Editing a nanobody against endoribonuclease YbeY

The starting design was a 122-residue nanobody that sat with its CDR2 and CDR3 loops across the strands of endoribonuclease YbeY from Betaproteobacteria. All structures and binding outcomes described here were computed by a predictive model, not measured.

Target sequence: MINPLSVPNYSLEITLQFSSPTLQKKWAPKLPIRRVKKWVQSSLEGPAEFTLLFVGNAQSRKLNQTYRNQDHATNVLTFSLDLPSSKNPKTCADLIFCIPVINQEARAQKKDPIKHLTHLIIHGVLHAQGYDHENTKQASDGKPRNRYLKKTGY

Starting nanobody: QVQLQESGGGLVQAGDSLRLSCTTSGSIFIFRTMGWFRQAPGEEREFGASINDFGNTKYADSVKGRFTISRDNAKNTVYLQMNSLKAEDTAVYYCAASRFLSSTSAERYDYWGQGTQVTVSS

Modelled complex:
């Protein structure tokens, strides 16, 4: 046995989605699923299922306005929903990344855009697992629970 | 309350085409994804296809290339176009709605229709 003390690999399901065929054609080759899984796997604290959605400014602004009442595009939005499951406490979240904002940030910080996006993906995964706590009231009000979108990151 | 109503099932011959429809009512804030599942006699319910509110689609391998999911938001309707039908496609087809952008897992779907029978004779 060459490596008897392996870190456990939690089960991980990742789906990459793009809000338009144009974004998909341009960006999917830069985000091979095998590599994205490797980035995310190192940050898991348990079983997880994530959808990573990549959008432009208009879609990010619309989502940010609709769910957070903020009328501007933002780098990452997280839909972290409580699931009605007593058997399998798997983390499930949708993470929505605004490519133009991320590119602007990378340029301003003199970073490689893919490295900046990778950092944001890892940050979003940590946030979805409860690493960054925020106050939320919707579950206690009797409204649809666990539909609360949080801004992840900076 | 969310309600889903399937229609368009029936008896067809192998090789034929059939289009299923699913009409939804309720708040769009709850739904990100619509899906079609199917259950053959004596089998477990299996994923067929899904489409989210950004138009991203997913298909089970057994139907990829033959089935096409689409949606008409003005009519609150999701369609499943089924081409080149085989006897193995005989099942009750269920429409379902999920709060997530993607899932092939039935437990991620919160709302279900009553189903429509599709029977494909050899």
């Amino acid at each position: 046995m060459i490596n008897p003390l392996s870190v456990p690999n939690y089960s991980l399901e990742i789906t990459l989605q793009f809000s338009s065929p144009t974004l998909q054609k341009k960006w999917a080759p830069k985000l091979p699923i095998r590599r994205v899984k490797k980035w995310v796997q190192s940050s898991l604290e348990g079983p997880a299922e994530f959808t990573l959605l990549f959008v432009g400014n208009a879609q990010s602004r619309k989502l940010n306005q609709t769910y957070r009442n903020q009328d501007h595009a933002t780098n990452v939005l997280t839909f972290s929903l409580d699931l009605p499951s007593s058997k399998n406490p798997k983390t499930c979240a949708d993470l929505i990344f605004c490519i133009p904002v991320i590119n602007q940030e990378a340029r301003a910080q003199k970073k490689d855009p893919i490295k900046h996006l990778t950092h944001l993906i890892i940050h979003g995964v940590l946030h979805a697992q409860g690493y960054d706590h925020e106050n939320t009231k919707q579950a206690s009000d009797g409204k649809p629970r666990n539909r609360y979108l949080k801004k992840t990151g900076y | 309350q969310v309600q889903l109503q399937e229609s368009g099932g029936g008896l067809v011959q192998a090789g034929d085409s059939l289009r299923l429809s699913c009409t939804t009512s309720g708040s769009i804030f709850i739904f990100r994804t619509m899906g079609w599942f199917r259950q053959a006699p004596g089998e477990e319910r299996e994923f067929g296809a899904s489409i989210n509110d950004f138009g991203n689609t997913k298909y089970a391998d057994s139907v990829k290339g033959r089935f096409t999911i689409s949606r008409d938001n003005a009519k609150n309707t999701v369609y499943l176009q089924m081409n080149s039908l085989k006897a193995e496609d005989t099942a009750v087809y269920y429409c379902a709605a999920s709060r997530f952008l993607s899932s092939t897992s039935a437990e991620r779907y919160d709302y279900w229709g009553q189903g429509t029978q599709v029977t494909v004779s050899s």

Numbering runs sequentially along each chain, with no antibody scheme. In CDR2, the binder's Phe54 rested on the target while Asn52, Asn56 and Lys58 supplied hydrogen bonds. In CDR3, Arg99 through Ser102 and Arg108 provided further packing. Each candidate was made from, and compared with, the best design so far, called the template.

The first candidate combined R32V, N52Q and S102L. The binder's Arg32 had grazed target Leu63 and Tyr67, Asn52 had hydrogen-bonded to target Gln17, and Ser102 had rested on target Thr51. The result was far inferior by the score, with no reliable placement on the target. A longer amide may have misaligned the hydrogen bond, or leucine may have crowded the strand, but the edits could not be separated.

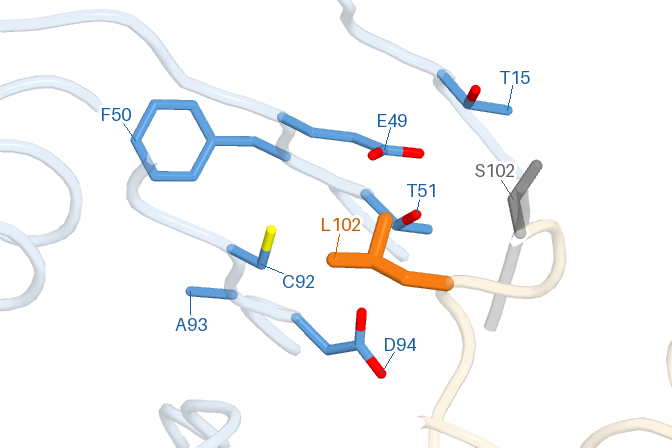
S102L near target Thr15, Glu49 and Thr51, with the old side chain gray, the new one orange and target residues blue. Throughout, dashed lines are the polar contacts of just the one model drawn; a bond that most other predictions lack is treated as absent in the text.

Next came F54N alone, replacing a ring that lay against target Ser19, Leu53 and Gln59. This edit was expected to hurt greatly, and the binding position became uncertain. A small polar amide probably could not cover the target's Leu53 as the broad nonpolar ring had.

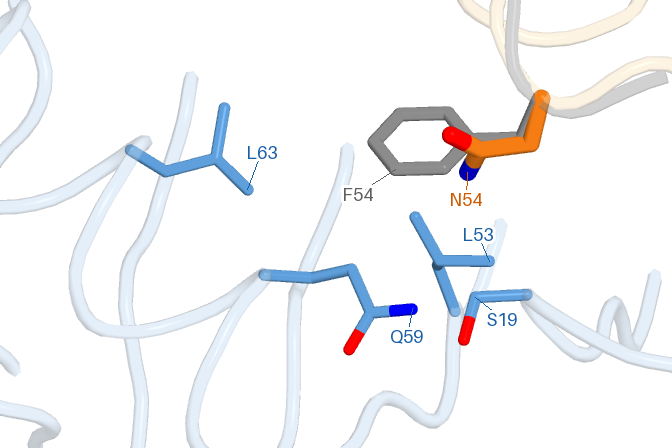
F54N overlaid on the template's pose, with target Ser19, Leu53, Gln59 and Leu63.

F31L, N56G and F100K altered all three loops. The binder's Phe31 had no steady partner, Asn56 lay on target Gln17 and hydrogen-bonded to the backbone of target Phe18, and Phe100 covered target Leu81 and Cys92. By the score this candidate was far inferior, and no dependable pose emerged. Removing a hydrogen-bonding side chain and placing a charge on a nonpolar patch were both plausible costs.

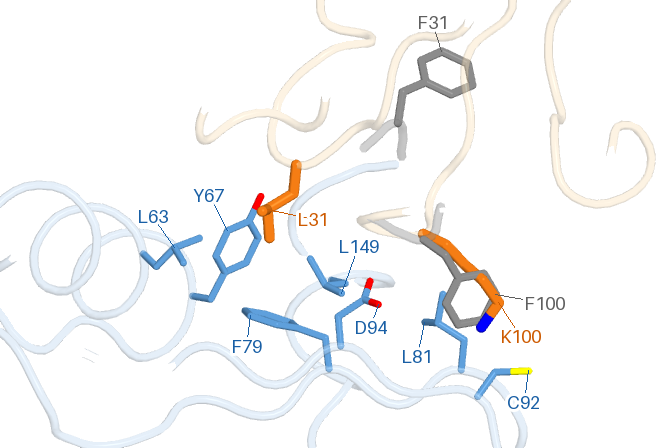
F100K and F31L with target Leu63, Tyr67, Leu81 and Cys92.

F100L changed only the ring that covered target Leu81 and Cys92. It proved inferior by the score and left the nanobody without a convincing placement. Since leucine is also hydrophobic, the patch seemed to favor the size or flat shape of phenylalanine as well as its nonpolar character.

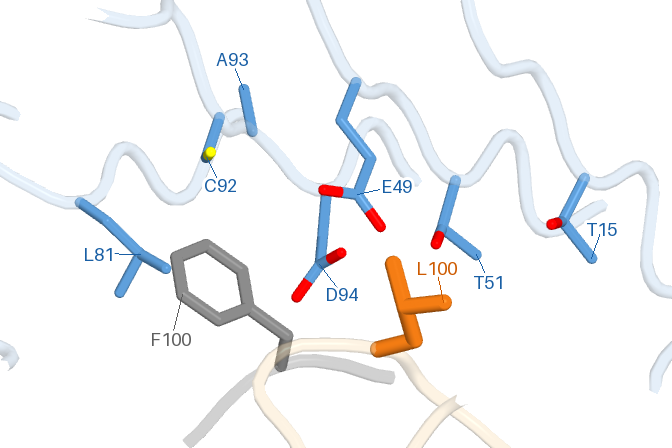
F100L with target Leu81, Cys92 and Asp94.

L101Y and S103D came together in CDR3. The binder's Leu101 had nestled against target Thr51, Leu53 and Asp94, its backbone hydrogen-bonding to that aspartate, while Ser103 had brushed target Glu49. The pair was expected to hurt, and the new contacts could not be assigned with confidence. Tyrosine may have fitted the leucine site poorly, or the new acid may have been repelled by target Glu49.

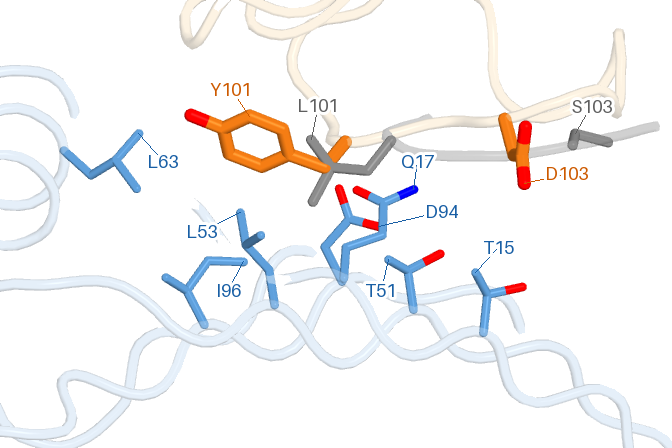
L101Y and S103D with target Thr51, Leu53, Asp94 and Ile96.

Another candidate carried R32W, F54T and L101A. The binder's Arg32 only skimmed target Leu63 and Tyr67, whereas Phe54 and Leu101 both pressed on target Leu53. It was far inferior by the score and had no trustworthy pose. Shrinking both side chains probably uncovered much of the nonpolar surface, though the tryptophan could also have interfered.

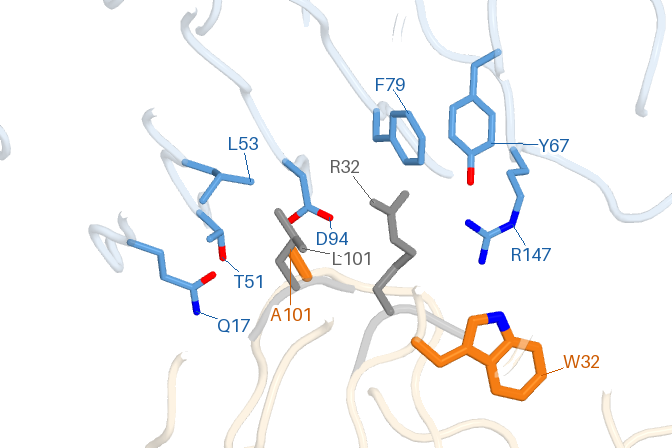
L101A and R32W overlaid on the template's pose, with target Thr51, Leu53, Tyr67 and Asp94.

F31R, F54W and S102A replaced an unengaged Phe31, the Phe54 ring on target Ser19, Leu53 and Gln59, and the serine on target Thr51. These edits were expected to hurt badly, and the placement was unresolved. Tryptophan kept an aromatic ring but may have been too bulky, an inference weakened by the two accompanying edits.

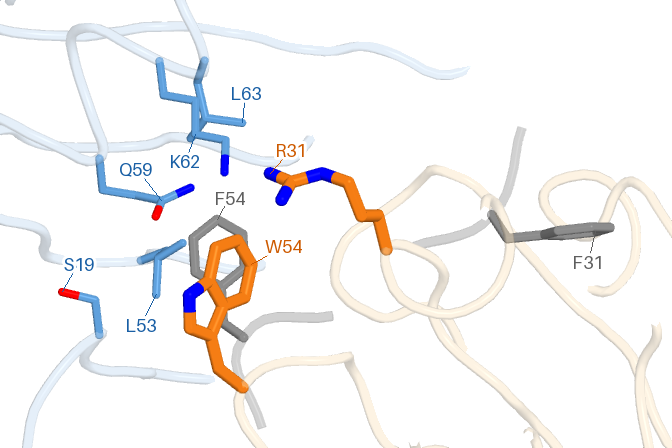
F54W and F31R with target Leu53, Gln59, Lys62 and Leu63.

With I30F and S103T, the edits fell on the binder's Ile30, which had no lasting contact, and Ser103, which just reached target Glu49. The candidate was inferior by the score and lacked a reliable pose. The old contacts did not explain this loss.

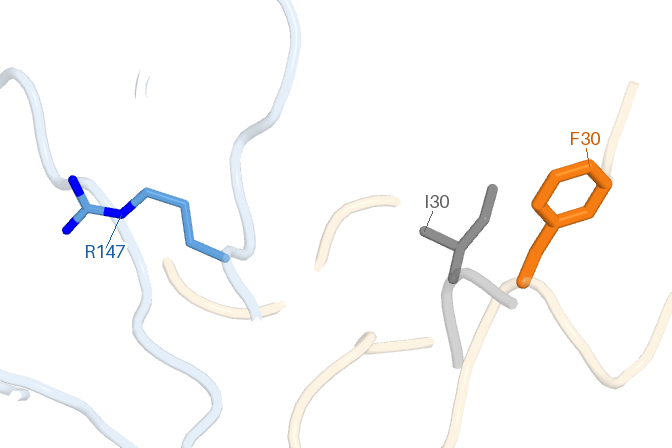
I30F with target Arg147.

N52T, K58S and S102Y replaced the hydrogen-bond partners of target Gln17 and Thr15, along with the serine on target Thr51. Together they were expected to hurt, and no clear binding arrangement was found. The shorter side chains may have fallen short of their partners, while tyrosine may have needed more room than position 102 offered.

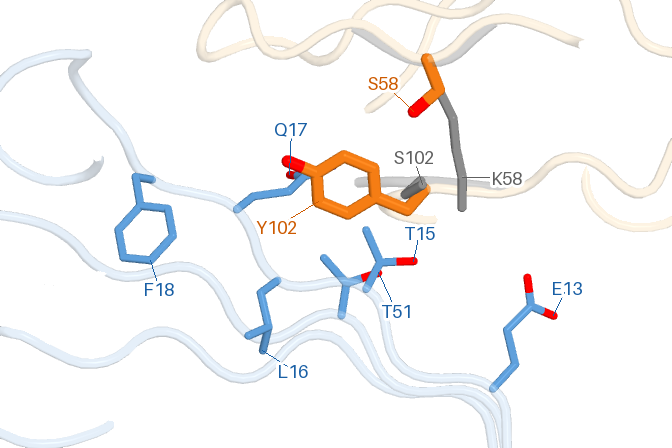
S102Y and K58S overlaid on the template's pose, with target Thr15, Gln17 and Thr51.

I30V, L101M and R108Y followed. The binder's Ile30 had no regular partner, Leu101 sat on target Thr51, Leu53 and Asp94, and Arg108 leaned on target Cys92. This combination was far inferior by the score, its pose uncertain. Flexible methionine might have filled the site less well than branched leucine, and losing the arginine might also have mattered.

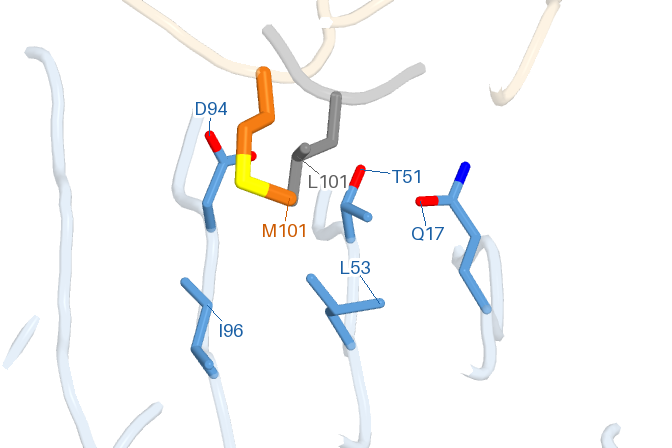
L101M with target Thr51, Leu53, Asp94 and Ile96.

The next candidate made R32Y, S105R and D110E. The binder's Arg32 had lightly touched target Leu63 and Tyr67, and neither Ser105 nor Asp110 had a steady contact. It was superior by the score and became the template, with all three edits carried forward. The pose shifted, bringing the binder's Phe31 onto target Leu63. Arg105 grazed target Glu49 and Leu83, while Tyr32 and Glu110 had no stable partners. A positive charge near the target's acid and the new ring contact could both have contributed, but no single edit could be credited.

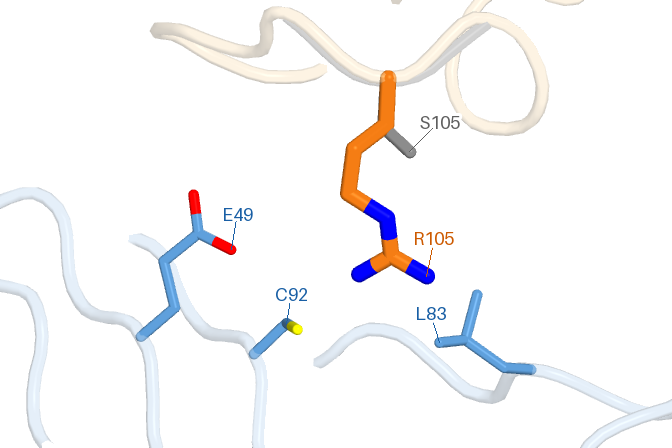
S105R, with the old binder overlaid on the new pose, beside target Glu49, Leu83 and Cys92.

K58E reversed the charge of a lysine that now only brushed target Thr15. The edit was expected to help, and it joined the template. Glu58 made no persistent contact with the target, so the contacts left the gain unexplained, although the lysine was evidently dispensable in this pose.

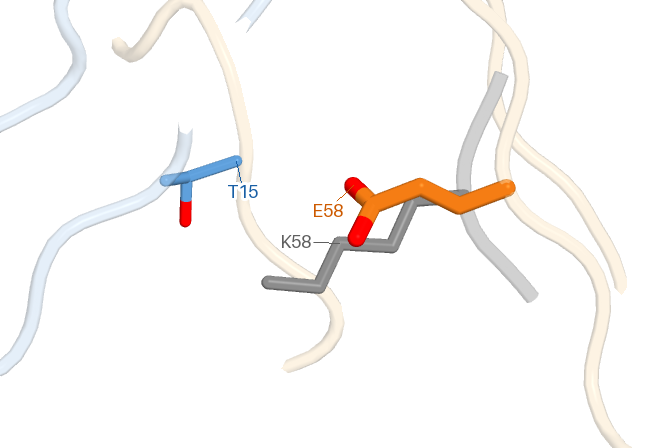
K58E with target Thr15.

N56K and R99Y were then paired. The binder's Asn56 still lay on target Gln17 and bonded to the backbone of target Phe18, while Arg99 skimmed target Leu81 and Asp94. Far inferior by the score, this candidate could not be placed reliably. A long lysine probably could not reproduce the short amide's hydrogen bond, though the tyrosine may have shared the blame.

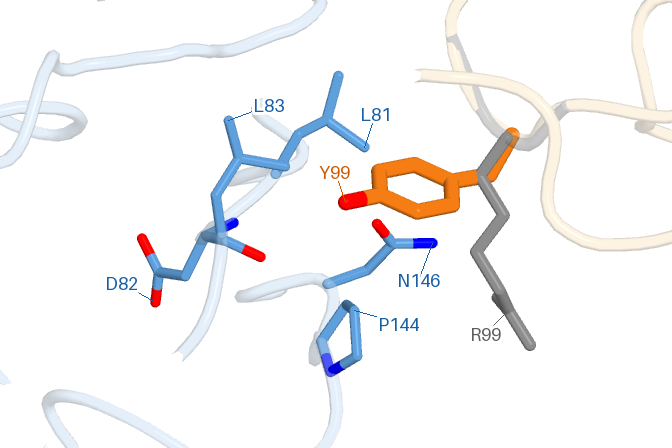
R99Y overlaid on the template's pose, with target Leu81, Asp82 and Leu83.

N56S, R99H and R108Y changed those same two residues and the binder's Arg108, which by now formed a salt bridge with target Glu49. The set was expected to hurt severely, although a pose was still predicted. Ser56 stayed against target Gln17 but lost the backbone hydrogen bond, and His99 kept a faint touch on target Leu81 and Asp94. Tyr108 lay against target Glu49 and Leu83, hydrogen-bonding to the glutamate. The missing backbone bond and the exchange of a salt bridge for a neutral partner were the likely costs.

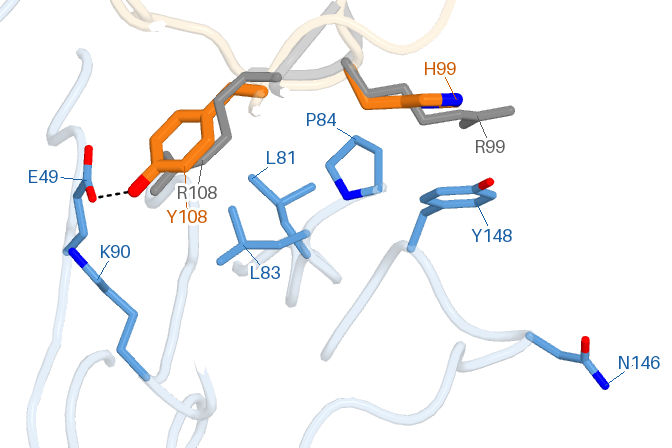
R108Y and R99H with target Glu49, Leu81, Leu83 and Lys90.

I30S and E107S introduced two serines. The binder's Ile30 had come to rest on target Lys62 and Leu63, whereas Glu107 had no steady contact. By the score the candidate was superior, and both edits entered the template. Neither serine held a lasting contact. Elsewhere, however, the backbone of Arg99 gained a hydrogen bond to target Arg147, and Arg105 gained a salt bridge with target Glu13. Removing a nearby acid may have freed Arg105, or trimming position 30 may have let the loops settle differently.

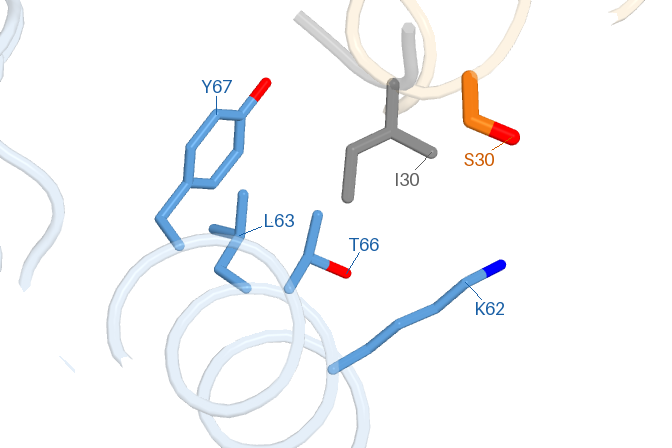
I30S with target Lys62, Leu63, Thr66 and Tyr67.

R108E acted alone on an arginine that bridged to target Glu49 and lay on target Leu83, but also sat near the like charge of target Lys90. The reversal was expected to hurt greatly, and no credible pose remained. Trading attraction to target Glu49 for repulsion probably outweighed any benefit near the lysine.

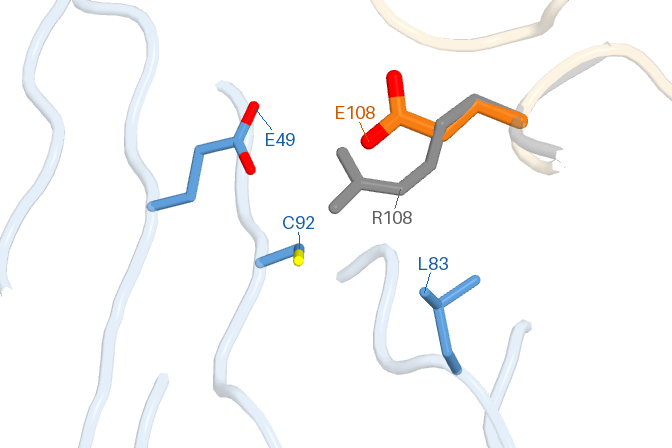
R108E overlaid on the template's pose, with target Glu49, Leu83 and Cys92.

F31L, F54V and F100Q removed three binder rings. Phe31 now lay along target Lys62, Leu63, Thr66 and Tyr67, Phe54 covered target Leu53, Val55, Gln59 and Leu63, and Phe100 remained on target Leu81 and Cys92. The outcome was far inferior by the score, with the placement in doubt. The smaller or more polar replacements presumably buried too little nonpolar surface.

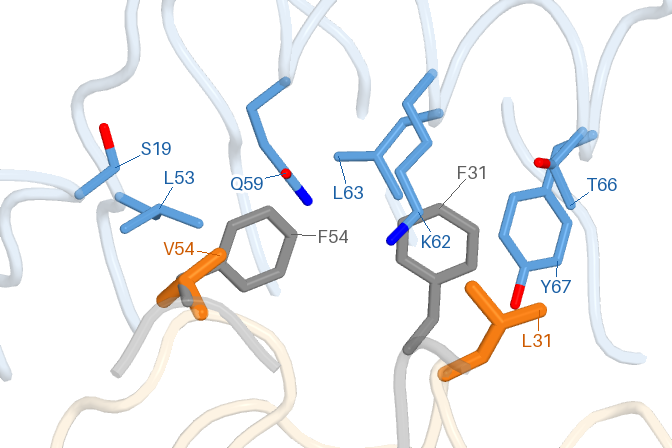
F54V and F31L with target Leu53, Gln59, Leu63 and Tyr67.

F31L, F54K and F100L replaced the same rings, two meeting at target Leu63 and one on target Leu81 and Cys92. These edits too were expected to hurt heavily, and they gave no dependable pose. F100L had already been unfavorable alone in the starting design, and a lysine among the target's Leu53, Val55 and Leu63 probably added the cost of burying a charge.

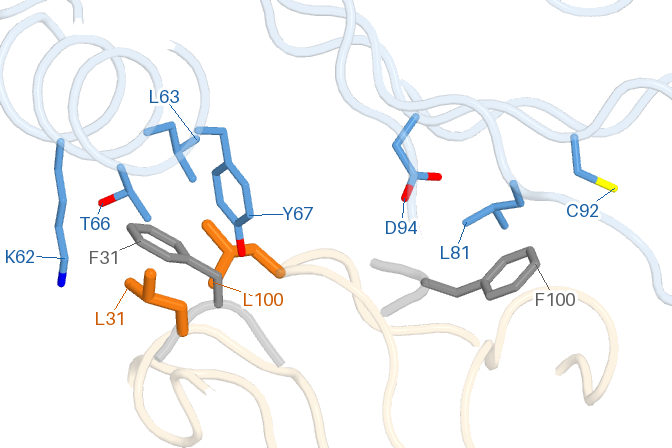
F31L and F100L with target Leu63, Tyr67, Leu81 and Cys92.

The best design overall was the template carrying I30S, R32Y, K58E, S105R, E107S and D110E. It was far superior to the starting nanobody by the score, and its interface was predicted with confidence.

Final nanobody: QVQLQESGGGLVQAGDSLRLSCTTSGSIFSFYTMGWFRQAPGEEREFGASINDFGNTEYADSVKGRFTISRDNAKNTVYLQMNSLKAEDTAVYYCAASRFLSSTRASRYEYWGQGTQVTVSS

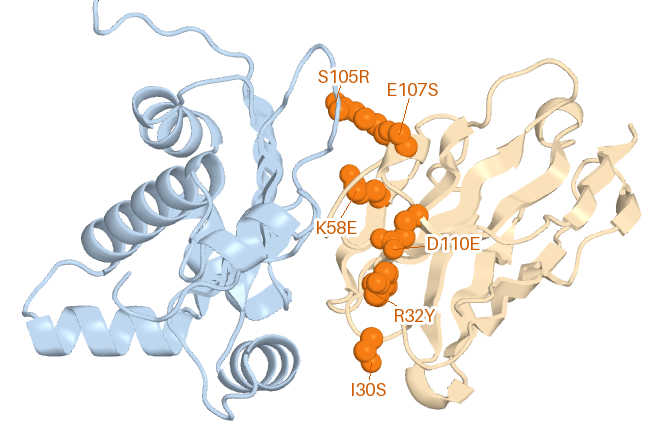
The final complex, with the target pale blue, the binder pale orange and side chains that differ from the start as orange spheres.

For this target, the predictions favored a hydrophobic core built from the binder's Phe31 on the helix around target Leu63, Phe54 between that helix and target Leu53, Phe100 on target Leu81 and Cys92, and Leu101 on target Thr51, Leu53, Asp94 and Ile96. Single edits supported phenylalanine at positions 54 and 100, while the case for positions 31 and 101 rested on contacts and combined edits.

Around that core, they favored short amides at binder positions 52 and 56, bonding to target Gln17 and the backbone of target Phe18. The binder's own backbone added bonds from Leu101 to target Gln17 and Asp94, and from Arg99 to target Arg147. Positive side chains suited the target's acids, with Arg105 reaching Glu13 and Glu49, and Arg108 also pairing with Glu49.

The predictions argued against shrinking the core residues or making them polar, giving up the Asn56 hydrogen bond, or putting an acid at position 108. Every gain in predicted binding came from edits outside the core that left its side chains intact.